# Side-chain replacements in a minibinder against a DUF4348 protein

The target was a DUF4348 domain-containing protein from Saprospiraceae.

Target sequence: MIGLLSCRPKADTQHGPETEFKEGQNEFDLLPESFKHFYSEFHKDSLFQIAHVTFPLEGLPDLTDPEYIGDEKFFWSADQWRFHNAMNSDNPKFKVSYTNMGNVLIIETVTDIKYDLTMIRRFAFSNGQWALIYYAGMNKYSVKEK

Starting binder sequence: NDDDDEAEKRLRKLLKEHLSDEQAKEFMKFAKEFKKNPKNGQDIESLFSSMKDVLSKDAFIKILAQLVRFFGSLSTKTIKRLYKAVQQ

This is the structural model for those sequences.
């Protein structure tokens, strides 16, 4: 009975990898289990998130003039911190990618496809813990950033 | 400020665990100069390449992660190039 087999294959298909590949989704699944666990906890609880951010946090504010990117240091403060939501979802508005450097430095880039704005977060593993160590808000990067 | 002191302290500690005191001093001097003038990106790649024969890959990657914390303003492209240099 195709319907009964479809129920079982549907469950397997829903649990298994999708035939349609989404870059951010598959890249995240390949990250270390310790990071994936940390990532889940980091985005569930605001106290946990703040405790695992290196403040003052180096980065960039949103919509920094491309001409000045790299010229000045910018730091996020703890008392101005806004809660971050997870970015590894299947939201078609964004392209998410990950670069894993030896399981000790993971770079997340999130690009708003419509506006070509990119957010960057860097996570580092140190002393048995993951932490957010860099956050650049949504910015447009020029060709000279190459 | 307090974050610069902590990042520098962590980097210096790792360097001293894997390099002689003289090499660690030289690396820290170079890293501080590069932080002030990032236009020397080729020079930091050369410094990493020269340490390749002295350091294990795991030590190198840990040092790279602390260096990224220390500099903070490195572009993603530069970080990836440094990582490739570590993997040679």
């Amino acid at each position: 009975m195709i319907g009964l087999l479809s129920c079982r294959p549907k469950a397997d298909t829903q649990h298994g990898p999708e035939t349609e590949f989404k870059e951010g989704q598959n890249e995240f699944d390949l990250l270390p289990e310790s990071f994936k666990h940390f990532y889940s906890e980091f985005h569930k609880d605001s106290l946990f998130q703040i405790a695992h951010v290196t403040f003052p946090l180096e980065g960039l504010p949103d919509l920094t003039d491309p001409e000045y990117i790299g010229d000045e240091k910018f730091f996020w403060s703890a008392d101005q911190w806004r809660f971050h939501n997870a970015m590894n979802s299947d939201n078609p508005k964004f392209k998410v990618s990950y670069t894993n450097m030896g399981n000790v430095l993971i770079i997340e880039t999130v690009t708003d496809i419509k506006y070509d704005l990119t957010m960057i977060r860097r996570f580092a593993f140190s002393n048995g813990q993951w932490a957010l160590i860099y956050y650049a808000g949504m910015n447009k990067y020029s060709v000279k950033e190459k | 400020n307090d974050d610069d002191d902590e990042a520098e302290k962590r980097l210096r500690k790792l360097l001293k665990e894997h390099l002689s005191d003289e090499q660690a001093k030289e690396f820290m001097k170079f890293a501080k100069e590069f932080k002030k003038n990032p236009k020397n990106g080729q020079d930091i790649e050369s410094l990493f390449s020269s340490m390749k024969d002295v350091l294990s890959k795991d030590a190198f990657i840990k040092i790279l992660a602390q260096l990224v914390r220390f500099f903070g303003s490195l572009s993603t492209k530069t970080i990836k190039r440094l990582y490739k240099a570590v993997q040679q």

All structures and binding outcomes here were predicted by computation, with no measurements behind them.

## S73G

S73G likely favored complex formation, and this variant became the working design. With Ser73 in its loop, the starting binder could not be placed reliably on the target. Gly73 formed a backbone hydrogen bond to Glu58 in a target strand, a contact that the flexibility of glycine may have eased.

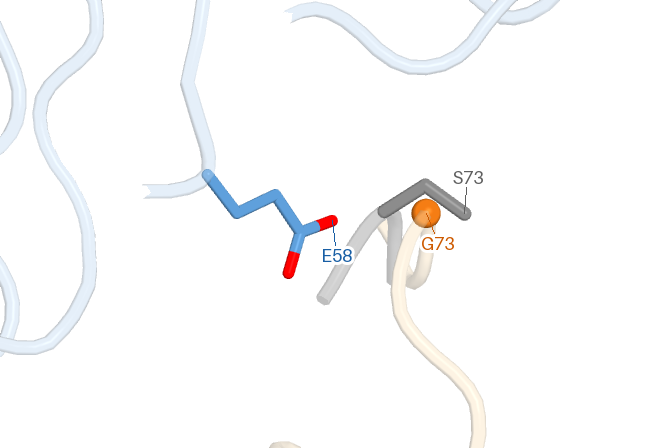
S73G beside target Glu58, with the old side chain in gray, the new residue in orange and the target in blue. These views use one predicted model apiece and draw its polar contacts as dashes; the text goes by what most predictions agree on, which may be fewer bonds.

## G73A

Predicted binding after G73A moved sharply downward, so Gly73 stayed. The bond to target Glu58 disappeared along with any well-defined binding mode. Alanine may have restricted the loop while offering no contact in return.

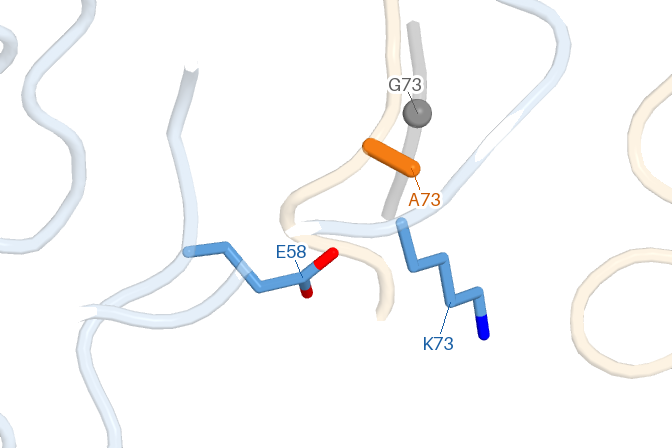
G73A with target Glu58 and Lys73.

## K62I+Q66R

In the model, K62I+Q66R appeared neutral, and the pair was not kept. In binder helix 4, Lys62 had grazed target Val104, whereas Ile62 found no steady partner. Gln66 had brushed target Ser126, and Arg66 instead hydrogen-bonded to the backbone of neighboring Phe125. Binder Arg10, Leu64 and Ala65 gained contacts while Thr76 left target Ile107, with no net benefit.

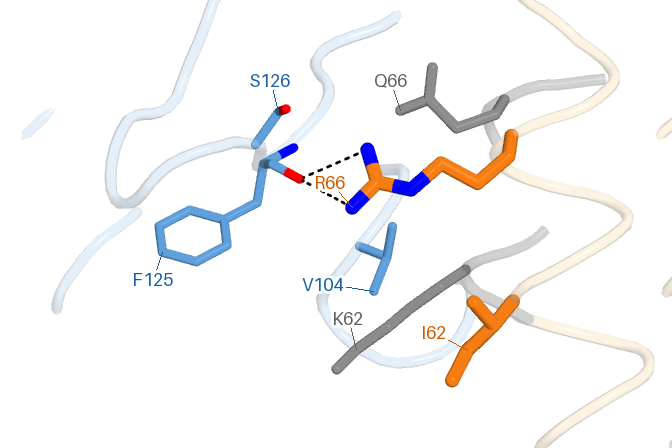
K62I+Q66R with target Val104, Phe125 and Ser126.

## G73H

With G73H on the binder, predicted binding was down against the working design, which remained unchanged. Where Gly73 had bonded to target Glu58, His73 gave no dependable complex. Like alanine, histidine may have cost the loop flexibility without supplying a compensating interaction.

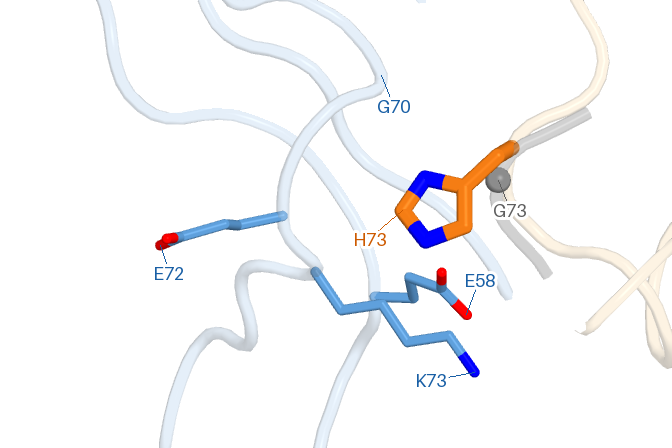
G73H with target Glu58, Gly70, Glu72 and Lys73.

## D3R+Q66E

Once D3R+Q66E was made, the modelled interaction was strengthened, and both replacements were carried forward. In binder helix 1, Asp3 had rested against target Pro56. Arg3 kept that packing, hydrogen-bonded to the proline's backbone and formed a salt bridge with target Glu58, whose charge suits arginine better than aspartate. Binder Glu66 turned a glancing contact with target Ser126 into a hydrogen bond. Either replacement, or both, could have produced the gain.

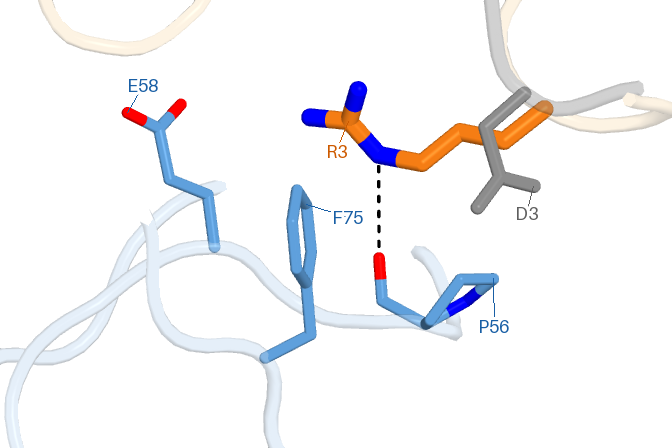
D3R with target Pro56, Glu58 and Phe75.

## A65T+L74Q

A65T+L74Q likely disfavored complex formation strongly and was discarded. Binder Ala65 had lightly touched target Val104 and Leu105, and loop residue Leu74 had made a backbone hydrogen bond to target Arg122. The variant had no reliable placement. Branched threonine may have crowded the nonpolar patch, but its effect could not be separated from that of Gln74.

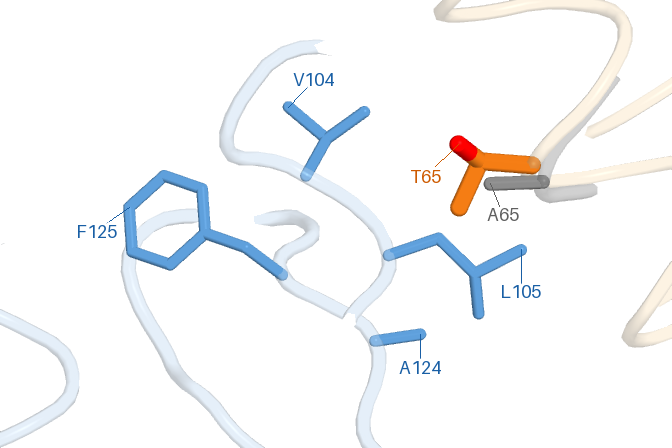
A65T with target Val104, Leu105, Ala124 and Phe125.

## L64F

According to the model, binding moved upward after L64F, which joined the working design. Leu64 in binder helix 4 had made no lasting contact with the target. Phe64 packed against target Met101 and Leu105, and binder Ala65 settled onto target Val104. The larger aromatic side chain probably reached a hydrophobic surface that leucine had left uncovered.

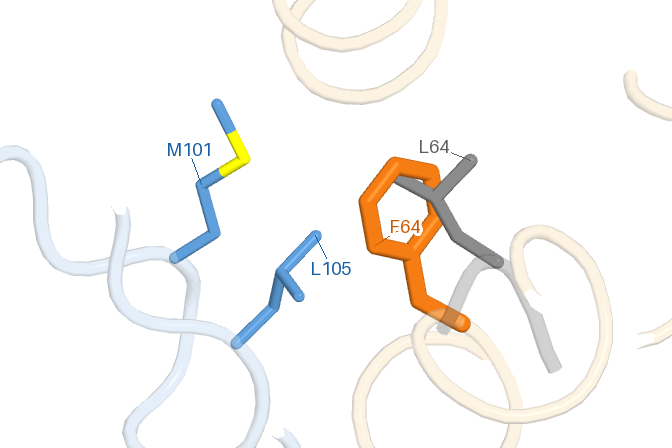
L64F with target Met101 and Leu105.

## L74E+Y83Q

L74E+Y83Q appeared to compromise predicted binding severely and was not retained. Tyr83 in binder helix 5 had lain against target Met101 and hydrogen-bonded to the backbone of target Gly102, while binder Leu74 had bonded to target Arg122. No credible complex remained. Glutamine may have been a poor substitute for the ring on methionine, although the new charge in the loop could also have been responsible.

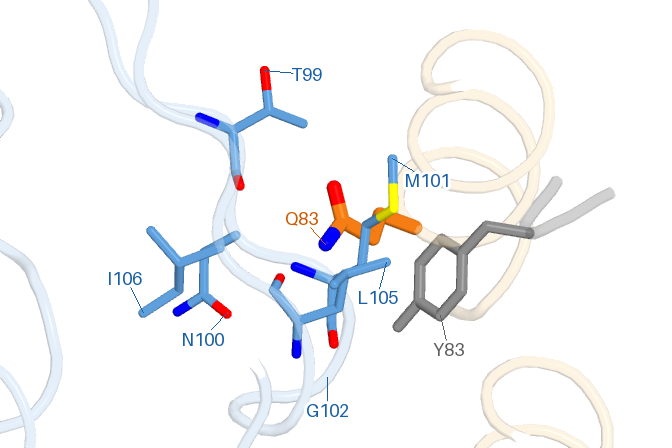
Y83Q, laid onto the earlier design's pose, with target residues including Met101, Gly102 and Leu105.

## E66V+I79V

With E66V+I79V, computed binding was far down, and the working design stood. Binder Val66 could not make the hydrogen bond that Glu66 had formed with target Ser126. In helix 5, Ile79 had spanned target Met101 and Arg122, but the shorter Val79 reached only the methionine. Binder Arg69 also lost its hydrogen bond to target Thr54. Both polar and packing losses may have contributed.

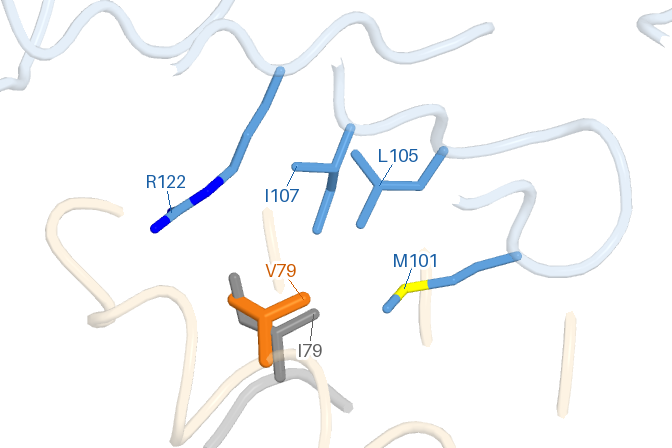
I79V with target Met101, Leu105, Ile107 and Arg122.

## N1S+T76E

Once N1S+T76E was introduced, the predicted interaction was badly undermined, and the pair was dropped. Neither Asn1 nor Ser1 at the binder's terminus engaged the target steadily. In helix 5, Glu76 kept the packing of Thr76 on target Ile107 but lost its hydrogen bond to target Arg122, forming no salt bridge despite the opposite charges. Binder Lys80 left target Thr99, while binder Ile61 and Tyr83 gained packing. These mixed changes did not readily explain so large a decline.

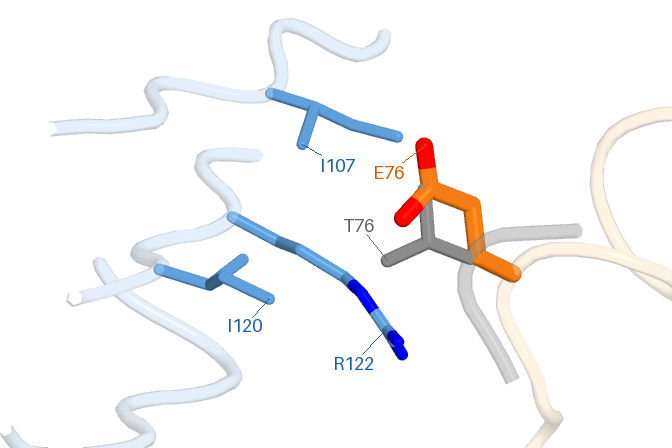
T76E with target Ile107, Ile120 and Arg122.

## V54T+R69I

V54T+R69I likely favored complex formation, and both replacements were adopted. Binder position 54, in helix 3, had no steady target contact before or after. In helix 4, Arg69 had hydrogen-bonded to target Thr54 and Ser126 and leaned on target Ile133. Ile69 gave up those bonds and nestled against target Ala124 and Ile133, a nonpolar pair that may better suit an aliphatic side chain. Meanwhile, binder Arg10 took up a hydrogen bond to target Ser126. Neither replacement was tested alone.

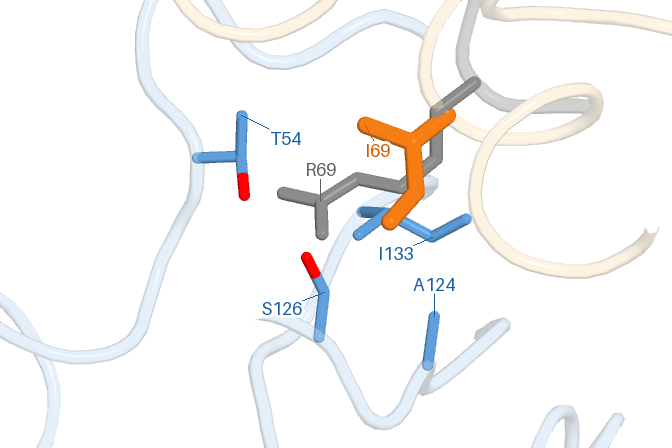
R69I with target Thr54, Ala124, Ser126 and Ile133.

## E8A+T76E

In the calculations, E8A+T76E appeared neutral, and it was not carried forward. Binder position 8, in helix 1, lacked a steady target partner as either residue. The hydrogen bond from binder Thr76 to target Arg122 dwindled to a light touch with Glu76. Since T76E had earlier accompanied a large loss, its companion replacement or the surrounding sequence probably mattered.

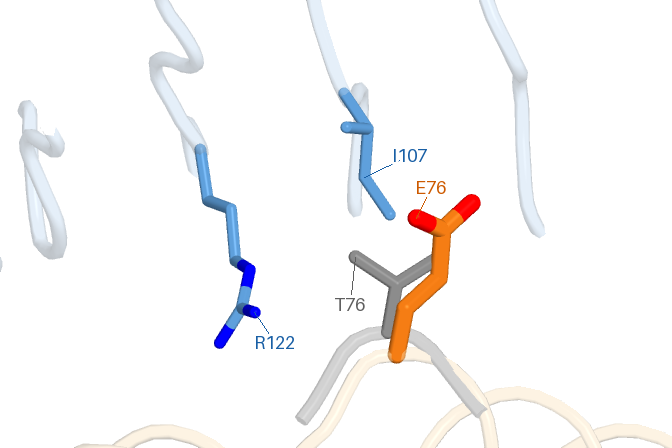
T76E with target Ile107 and Arg122.

## E66D

With E66D on the binder, predicted binding was flat, so Glu66 was retained. The shorter Asp66 still hydrogen-bonded to target Ser126, suggesting that either carboxylate could serve. Binder Lys80 regained target Thr99, while binder Ile61 and Ile69 slipped off target Val104 and Ala124, respectively.

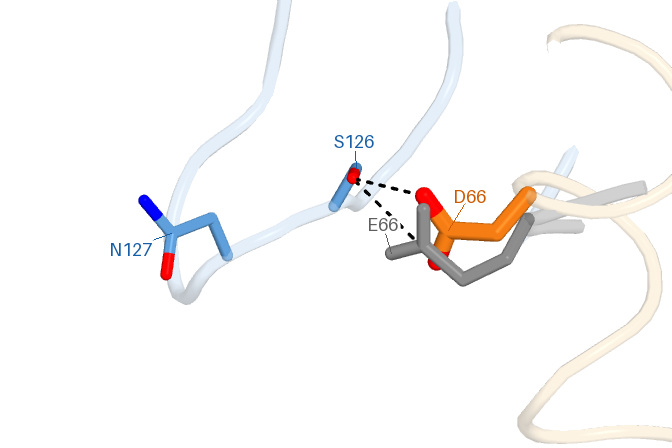
E66D with target Ser126 and Asn127.

## I61L+I79D

Once I61L+I79D was made, the modelled interaction was greatly weakened, and the variant was set aside. Ile61 in binder helix 4 had covered target Gly102 and Val104, of which Leu61 kept only the valine. Binder Asp79 exchanged packing on target Arg122 for a salt bridge, but lay against target Met101 and Leu105. Holding a charge against these nonpolar residues may have cost more than the salt bridge returned.

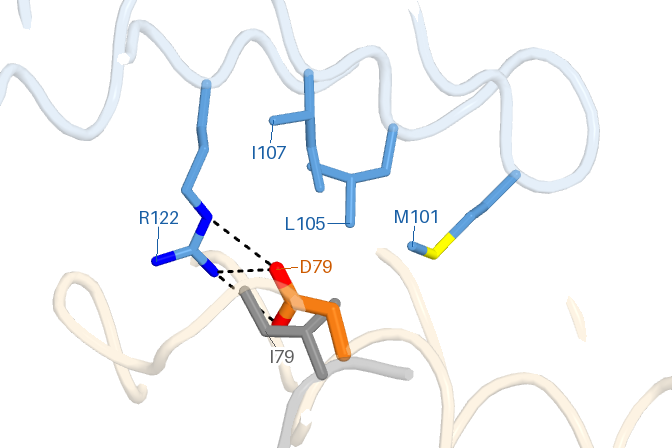
I79D with target Met101, Leu105, Ile107 and Arg122.

## A65D

A65D likely disfavored complex formation by a wide margin, and Ala65 stayed. Its methyl group had fitted against target Val104, whereas the Asp65 binder could not be positioned with confidence. This hydrophobic surface probably had little tolerance for a larger, charged group.

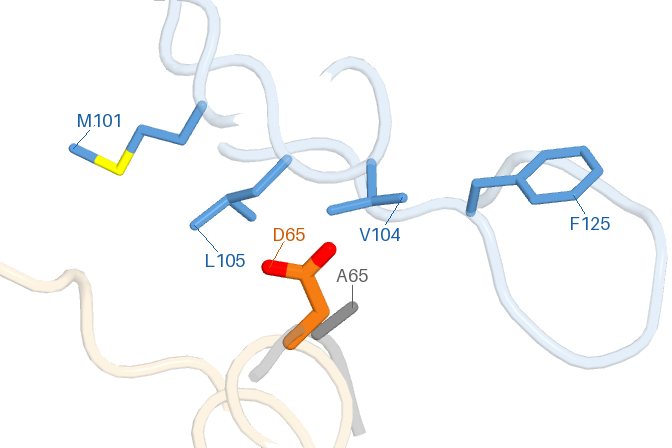
A65D, laid onto the earlier design's pose, with target Met101, Val104, Leu105 and Phe125.

## I61L+L74F

Predicted binding after I61L+L74F moved neither up nor down appreciably, leaving the working design in place. Binder Leu61 covered target Gly102 and Val104 as isoleucine had, and Phe74 preserved the loop's backbone hydrogen bond to target Arg122. The tolerance of Leu61 here pointed to Asp79 as the likelier cause of the loss with I61L+I79D.

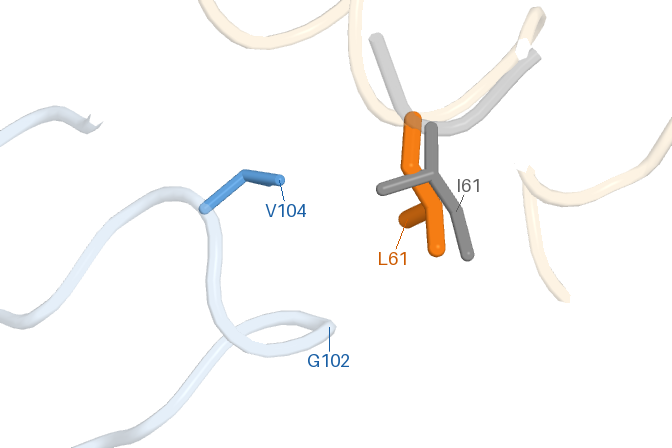
I61L with target Gly102 and Val104.

## A65S+G73R

A65S+G73R appeared neutral in the model and was not adopted. Binder Ser65 stayed against target Val104 and added a hydrogen bond to the backbone of target Phe125. Binder Arg73 lost glycine's backbone bond but packed along target Glu58 and Lys73. These new contacts may have offset the loss, so glycine was not indispensable in this setting.

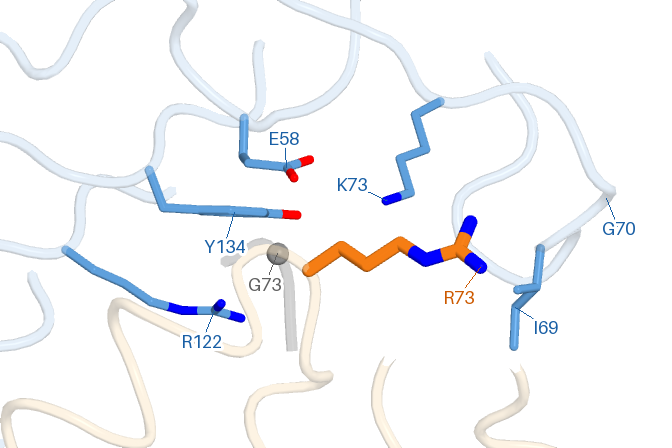
G73R with target Glu58, Ile69, Gly70, Lys73, Arg122 and Tyr134.

## F71E+L74V

With F71E+L74V, computed binding was up, and the variant became the working design. Phe71 in binder helix 4 had skimmed target Glu58 and Lys73, while Glu71 skimmed only the former. Binder Val74 kept the backbone bond to target Arg122. Binder Arg10 and Ile61 lost some packing, and binder Lys35 came near the like charge of target Lys73. The contacts did not explain the improvement.

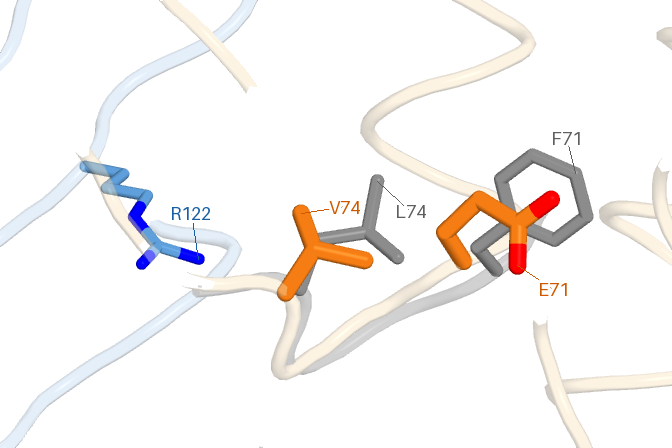
F71E+L74V with target Arg122.

## D3R+V54T+L64F+Q66E+R69I+F71E+S73G+L74V

The best design overall combined these replacements. It was predicted to bind far better than the starting sequence, through a confidently modelled interface.

Final binder sequence: NDRDDEAEKRLRKLLKEHLSDEQAKEFMKFAKEFKKNPKNGQDIESLFSSMKDTLSKDAFIKIFAELVIFEGGVSTKTIKRLYKAVQQ

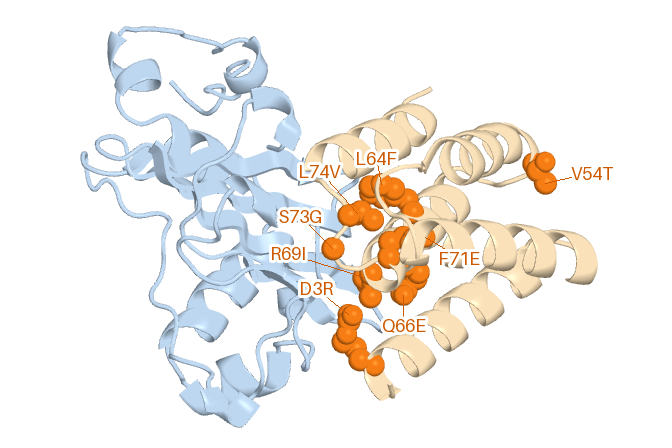
The final complex, with the target in pale blue, the binder in pale orange and side chains that differ from the start as orange spheres.

## What the predictions favored

The predictions favored nonpolar cover for target Met101, Val104, Leu105 and Ile107. On the binder, this came from aromatic Phe64 and Tyr83, aliphatic Ile61, Val68 and Ile79, and a small residue at position 65. Binder Ile69 extended the packing to target Ala124 and Ile133.

The binder loop at positions 72 to 74 contributed backbone hydrogen bonds to target Glu58 and Arg122. Glycine was preferred at binder position 73, although arginine matched it when paired with Ser65, and position 74 accepted leucine, phenylalanine or valine. Binder Arg3 complemented target Pro56 and Glu58, while Arg10 and a carboxylate at binder position 66 engaged target Ser126.

The clearest things to avoid on the binder were aspartate at 65 and serine, alanine or histidine at 73. Paired replacements also cast suspicion on threonine at 65, valine at 66, glutamine or glutamate at 74, valine or aspartate at 79, and glutamine at 83, while the evidence on glutamate at 76 was mixed. Overall, the predictions favored keeping acidic side chains off the target's hydrophobic patch, even where a salt bridge was within reach.